# Nanobody mutations against a plasmid stabilization protein

Target, a plasmid stabilization protein from Pseudomonadota: MPSYRIEIAKQAQKQLRRLPVRVQENIAEKIAILGINPVNPGLDIKRLVNNPLGEFRLRVGNYRVIFNRDDTIRIIQIILIGHRKLIYK

Starting nanobody, numbered sequentially along the chain: EVQLLESGGGEVQPGGSLRLSCAASGFTFSDYGMHWYRQAPGKQREWVSTIFSSGFTRYAESVKGRFTISRDNAKNTLYLQMSSLRAEDTAVYYCARIGEFSTSPDVWGQGTLVTVKP

Backbone model:
């Protein structure tokens, strides 16, 4: 698939900055791959049903990245980033 | 203190329109995404629409094409333009702030009643 522009919401930026540096690097790497090819088989993506925040969830270890994808304008919006135990509460 | 206050509810005939407002105070409104939820009598509260700080929007399938969410960051105000209203849209409508750490909203308004009369 052609590449997508990544937009990271201010809330997701704040969430990311609070994580340990090594976790930030791992998540940033997976987000970069997502922008290059959102169907890359190395990405653990699940579609979310009736979620107010996002259509998709990317798993990065114990962390989850909630995002939307607009194929018409080729934008991926990163909405929330957080630990699996907290992000769905 | 963080506060959200809804207004604009009322009675309307089927096919009619209403515009709801949500006045926000006590936080940097432009930094946060916002929701509308609604609760019909005897039902659980359900998600209606979301607008992110970027301006991107999402809608529940039941309201898509009939409702438009918008925001005015200069006025710290969230809006819901409702059109083609139906009896099943009768509910108390709540604005809510996207939670900082979870998918659940972290601040709620008191609600405004919308009644679509037969």
């Amino acid at each position: 698939m052609p590449s997508y522009r990544i937009e990271i919401a201010k809330q997701a930026q704040k969430q990311l900055r609070r994580l340990p540096v090594r976790v930030q690097e791992n998540i940033a790497e997976k987000i970069a791959i997502l922008g290059i090819n959102p169907v890359n088989p190395g990405l653990d993506i699940k579609r979310l049903v009736n979620n107010p925040l996002g259509e998709f969830r990317l798993r990065v270890g114990n962390y989850r990245v909630i995002f939307n994808r607009d194929d018409t304008i080729r934008i991926i919006q990163i909405i929330l980033i957080g630990h699996r135990k907290l992000i769905y509460k | 203190e963080v506060q959200l206050l809804e207004s604009g509810g009322g009675e309307v005939q089927p096919g009619g329109s209403l515009r709801l407002s949500c006045a926000a105070s006590g936080f940097t409104f432009s930094d946060y995404g916002m929701h509308w939820y609604r609760q019909a009598p005897g039902k659980q509260r359900e998600w209606v629409s979301t607008i992110f700080s970027s301006g991107f929007t999402r809608y529940a399938e039941s309201v898509k094409g009939r409702f438009t969410i918008s925001r005015d960051n200069a006025k710290n105000t969230l809006y819901l333009q409702m059109s083609s209203l139906r009896a099943e849209d009768t509910a108390v409508y709540y604005c809510a702030r996207i939670g900082e750490f979870s998918t659940s909203p972290d601040v709620w308004g008191q609600g405004t009643l919308v009644t679509v009369k037969p």

All structures and binding outcomes described here were predicted by computation, not measured.

## 1. Positions 54 and 58

Mutating the nanobody's serine 54 to tyrosine and arginine 58 to asparagine, both in CDR2, gave a far poorer predicted binder. Ser54 had only grazed target Gln77, whereas Arg58 had hydrogen-bonded to the target's Asn51 backbone and rested against Gly54. The candidate could not be placed reliably, so the cause remained unclear. The starting design stayed the baseline.

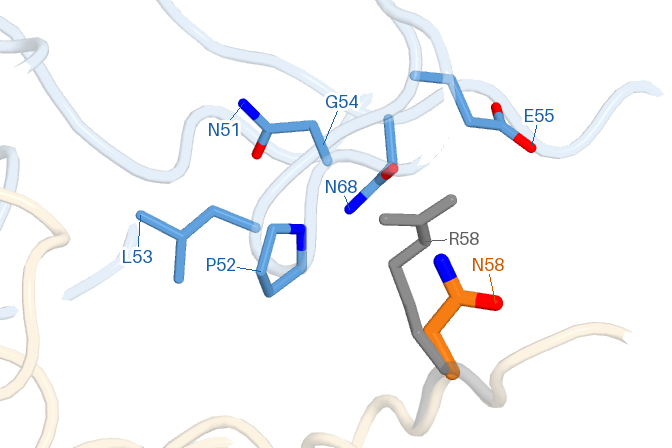
Arginine 58 (old side chain, gray) to asparagine (new, orange), overlaid on the earlier pose near target Asn51 and Gly54 (blue). In every panel, a dashed line is a polar contact in that particular model; only those that persist from model to model count as bonds in the text.

## 2. Positions 54 and 101

With serine 54 changed to asparagine and phenylalanine 101 to tyrosine, predicted affinity rose, and this candidate became the baseline. In CDR3, Tyr101 kept the ring contact with target Arg18 and added a hydrogen bond, which phenylalanine's side chain cannot offer. Asn54 stayed peripheral, making tyrosine the likelier contributor, although neither mutation was tested alone.

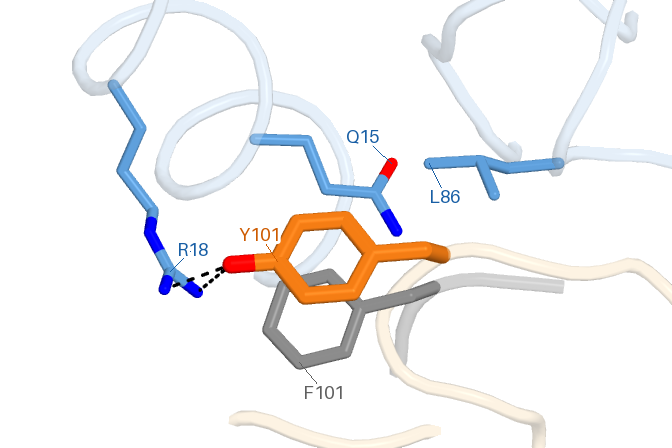
Phenylalanine 101 to tyrosine, beside target Gln15, Arg18 and Leu86.

## 3. Position 100

Shortening glutamate 100 to aspartate left predicted binding about the same, and the baseline was kept. Both acids formed a salt bridge with target Arg18. Aspartate also leaned against that arginine, but the backbone hydrogen bond to target Gln15 disappeared, suggesting an even trade.

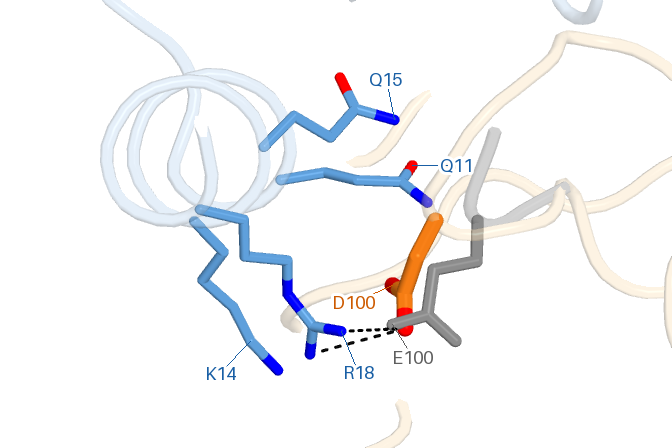
Glutamate 100 to aspartate, facing target Gln15 and Arg18.

## 4. Positions 33 and 58

Changing glycine 33 to alanine and arginine 58 to asparagine brought a large predicted loss. The backbone of Gly33, in CDR1, had bonded to target Gln11, and Arg58 to the target backbone at Asn51 and Pro52. Either anchor might have been disturbed, but no dependable model of the complex emerged to show which.

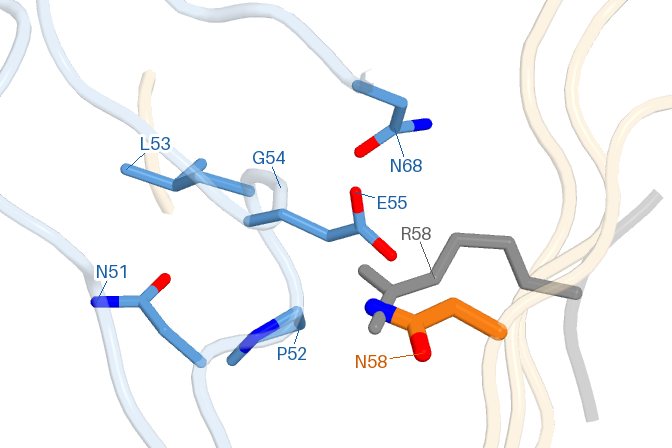
Arginine 58 to asparagine, near target Asn51, Pro52 and Gly54.

## 5. Positions 58 and 101

Arginine 58 to asparagine, with tyrosine 101 reverted to phenylalanine, was expected to reduce affinity. Asn58 still bonded to the target backbone at Asn51 but no longer at Pro52. Phe101 lay against target Arg18 without the hydrogen bond. Each mutation thus removed a polar contact, and either could have contributed.

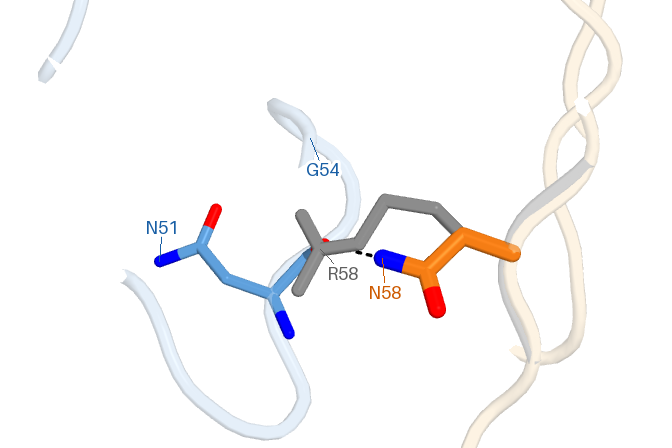
Arginine 58 to asparagine near target Asn51 and Gly54, with the old binder overlaid on the new pose.

## 6. Positions 30 and 31

Predicted affinity fell sharply when serine 30 was mutated to glutamate and aspartate 31 to asparagine in CDR1.

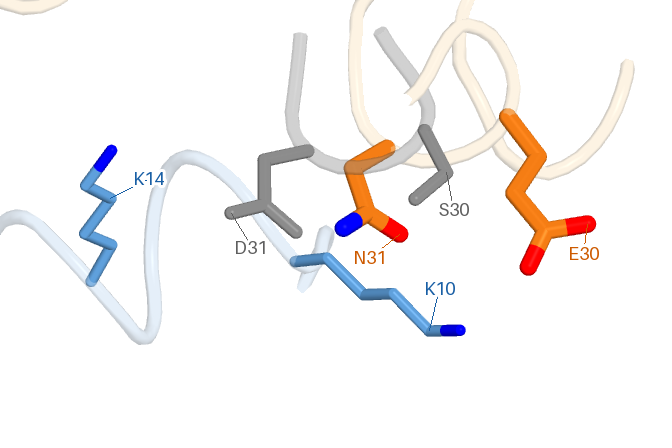
Serine 30 to glutamate and aspartate 31 to asparagine, near target Lys10 and Lys14.

## 7. Position 104

Serine 104 to threonine, in CDR3, was predicted to diminish binding. Serine's hydrogen bond to the backbone of target Lys89 gave way to simple packing, and binder Ser102 lost its bond to the same backbone. Threonine retains a hydroxyl, but its extra methyl group may have spoiled the geometry.

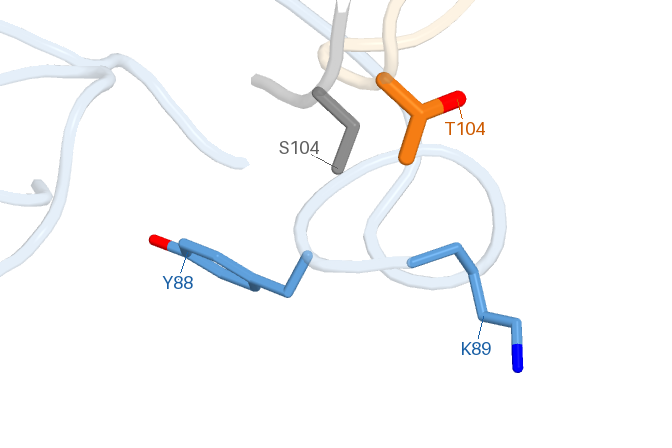
Serine 104 to threonine, beside target Tyr88 and Lys89.

## 8. Positions 53 and 56

Serine 53 to aspartate and phenylalanine 56 to serine made a better predicted binder, and both CDR2 mutations were carried forward. Asp53 preserved the hydrogen bond to the target's Lys10 backbone and added contact with Ala9. Ser56 hydrogen-bonded to target Gln77, where the ring had only rested. An acid near lysine and a hydroxyl near an amide both plausibly suited this polar patch, though their effects were not separated.

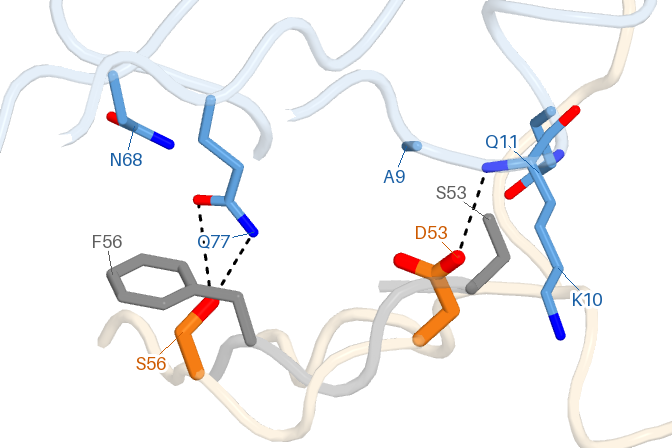
Serine 53 to aspartate and phenylalanine 56 to serine, with target Ala9, Lys10 and Gln77.

## 9. Position 103

Mutating threonine 103 to leucine in CDR3 produced a predicted loss. Threonine had touched target Leu53 and Tyr88 and bonded to the Ile87 backbone through both its side chain and its main chain. Leucine reached a wider nonpolar patch, including target Ile66, Leu80 and Gly82, but gave up those bonds. With this loop sequence, the added packing apparently did not repay their loss.

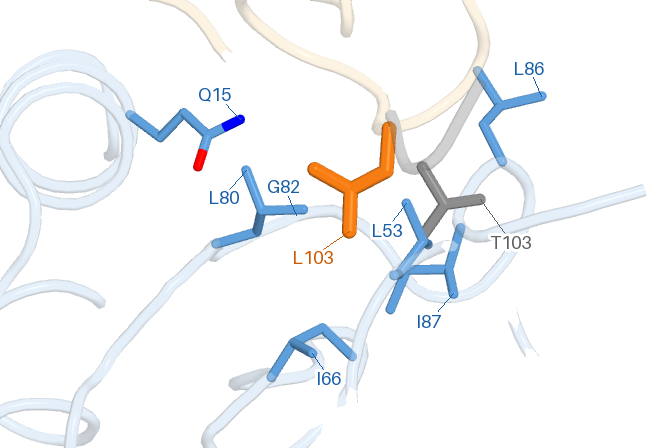
Threonine 103 to leucine, among target Leu53, Ile66, Leu80 and Ile87.

## 10. Positions 58 and 103

Combining arginine 58 to asparagine with threonine 103 to leucine was expected to reduce affinity greatly. Asn58 held the bond to target Asn51 but lost contact with Gly54. Leu103 again forfeited the bonds to target Ile87, though its backbone paired with target Leu86. The drop exceeded that for leucine alone, pointing to a cost of removing the arginine.

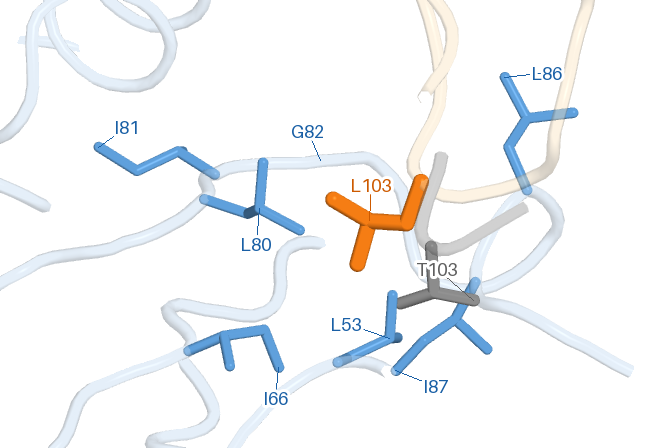
Threonine 103 to leucine, near target Leu53, Leu80, Leu86 and Ile87.

## 11. Positions 100 and 102

Glutamate 100 to aspartate together with serine 102 to aspartate was predicted to boost binding, giving a new baseline. Asp100 kept the salt bridge to target Arg18, bonded to Gln11 and lay against Gln15 on the same helix. Ser102 had contacted target Ile87 and Lys89, whereas Asp102 sat loosely near target His83 and Lys85, suggesting that CDR3 had shifted. Asp100 alone had been neutral on an earlier baseline, so the gain may have required Asp102 or the pair.

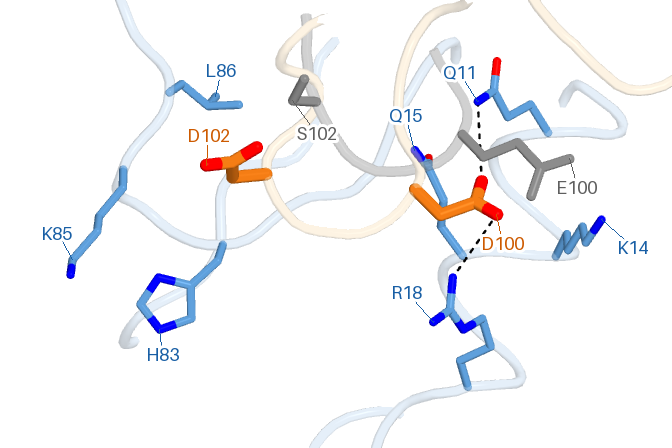
Glutamate 100 and serine 102 each changed to aspartate, with target Gln11, Arg18 and Lys85.

## 12. Position 56

Serine 56 to tyrosine yielded a poorer predicted binder. The ring settled against target Asn68, which serine had scarcely reached, but binder Asp31 and Tyr32 lost contacts with target Gln11. The added bulk may have nudged the nanobody away from the target helix.

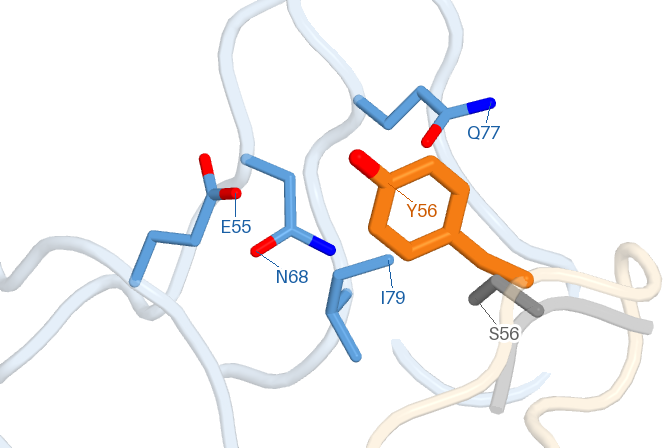
Serine 56 to tyrosine, near target Asn68, Gln77 and Ile79.

## 13. Positions 98 and 100

After isoleucine 98 was changed to valine and aspartate 100 to leucine, predicted affinity fell steeply. Val98 reproduced isoleucine's contacts with target Gln11 and Leu80. Leu100 lay against target Lys14 and Arg18, without the salt bridge or the hydrogen bond to Gln11. Placing a hydrocarbon between positive charges seemed the likelier problem, although the valine could not be cleared.

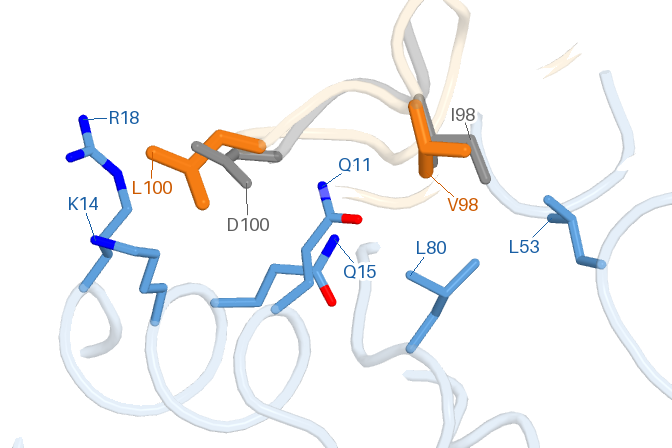
Isoleucine 98 to valine and aspartate 100 to leucine, with target Gln11, Lys14, Arg18 and Leu80.

## 14. Position 50

Threonine 50 to asparagine, in CDR2, caused a large predicted loss. Both residues bonded to the backbone of target Pro52, and asparagine added packing there, so the local contacts did not explain the result. Contacts lost elsewhere, between binder Trp47 and target Asn51 and between CDR1 and target Gln11, hinted at a less favorable overall fit.

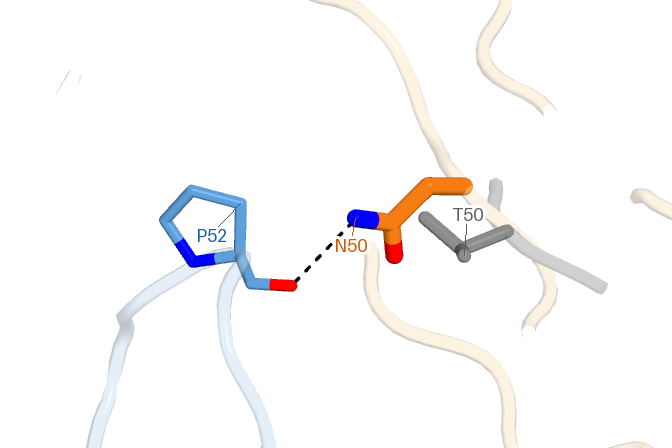
Threonine 50 to asparagine, beside target Pro52.

## 15. Position 33

Glycine 33 to leucine made a much poorer predicted binder. Leucine retained the backbone bond to target Gln11 and reached target Leu80. However, binder Asp100 lost its hold on target Gln11 and Gln15, and binder Tyr101 lost its backbone pairing with target His83. A side chain here may have displaced CDR3.

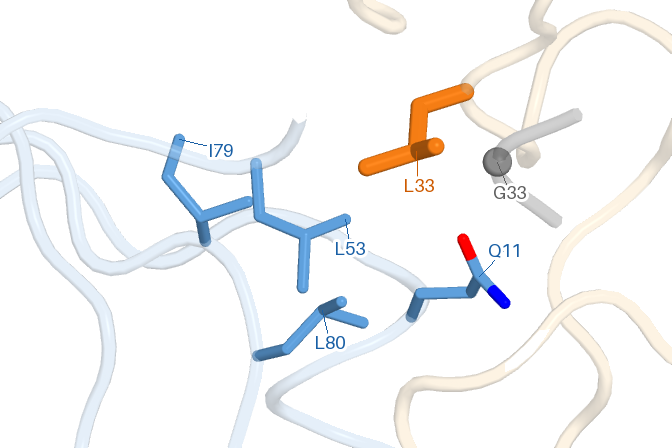
Glycine 33 to leucine, near target Gln11 and Leu80.

## 16. Position 58

Arginine 58 to histidine was predicted to diminish binding severely. Histidine maintained the bonds to the target backbone at Asn51 and Gly54 and added contact with Pro52, leaving no obvious local defect. Arginine's reach or positive charge may have mattered, and contacts with target Gln11 and Gln15 were also lost across the interface.

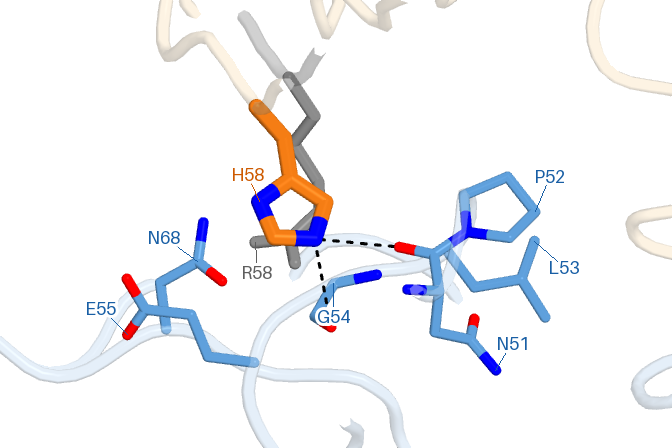
Arginine 58 to histidine, with target Asn51, Pro52, Gly54 and Glu55.

## 17. Position 103

Threonine 103 to leucine, now on the baseline carrying Asp100 and Asp102, gave a large predicted gain and was kept. In this setting threonine had touched only target Leu80, whereas leucine spanned the target's nonpolar patch of Leu53, Ile66, Leu80 and Gly82. Binder Asp31 also gained a salt bridge with target Lys14. Unlike in candidate 9, threonine had no bonds to target Ile87 left to surrender, which probably let the hydrophobic packing pay off.

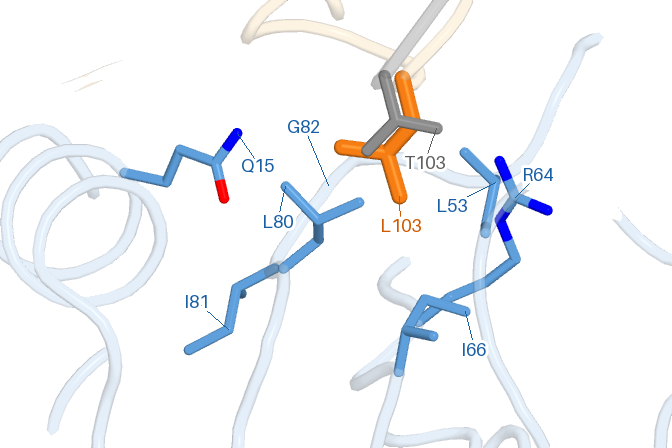
Threonine 103 to leucine, among target Leu53, Ile66, Leu80 and Gly82.

## 18. Position 102

Aspartate 102 to threonine was expected to reduce affinity sharply and was not adopted. Aspartate had rested against target Lys85, its backbone bonded to target Arg64. Threonine contacted target Leu86 instead, and binder Ser104 lost its bond to Lys85. The negative charge may have helped seat the loop beside these basic residues.

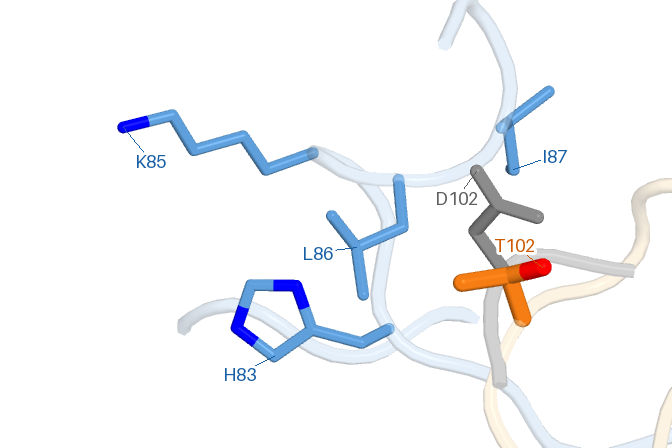
Aspartate 102 to threonine, near target His83, Lys85 and Leu86.

## The resulting design

Candidate 17 was the best overall, a far better predicted binder than the starting nanobody, with a confidently modelled interface. Its mutations were Asp53, Asn54 and Ser56 in CDR2, and Asp100, Tyr101, Asp102 and Leu103 in CDR3.

Final sequence: EVQLLESGGGEVQPGGSLRLSCAASGFTFSDYGMHWYRQAPGKQREWVSTIFDNGSTRYAESVKGRFTISRDNAKNTLYLQMSSLRAEDTAVYYCARIGDYDLSPDVWGQGTLVTVKP

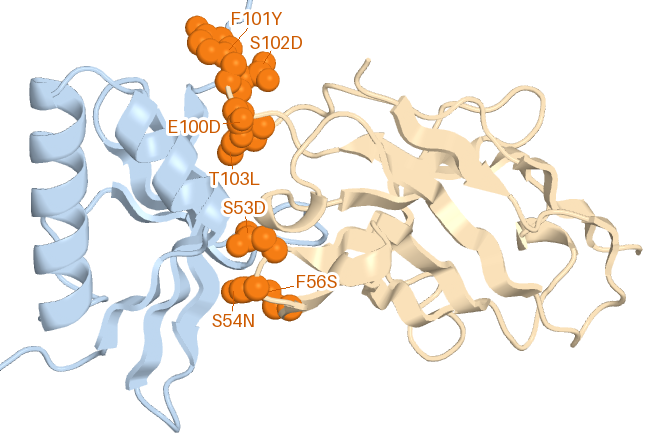
The whole final complex, with the target pale blue, the binder pale orange and side chains that differ from the start as orange spheres.

## What the predictions favored

Along the target helix bearing Lys10, Gln11, Lys14, Gln15 and Arg18, the predictions favored acids at binder positions 31, 53 and 100, supported by backbone bonds from Gly33 and Ile98. Further along CDR3, they favored Tyr101 against target His83, an acid at 102 near target Lys85, and leucine at 103 on the target's hydrophobic patch around Leu53, Ile66 and Leu80. That leucine helped only once Asp100 and Asp102 were present, so a rejected mutation can merit another try after its neighbors change.

The target loop from Asn51 to Gly54 was best held by binder Thr50 and Arg58 bonding to its backbone, with the aromatic Trp47 and Phe52 packed alongside. The changes to avoid were replacing Arg58 or Thr50, adding bulk at Gly33 or Ser56, and removing the acid at 102 or, judging from paired mutations, those at 31 and 100. Extra local packing often came with lower predicted affinity when polar contacts were lost elsewhere.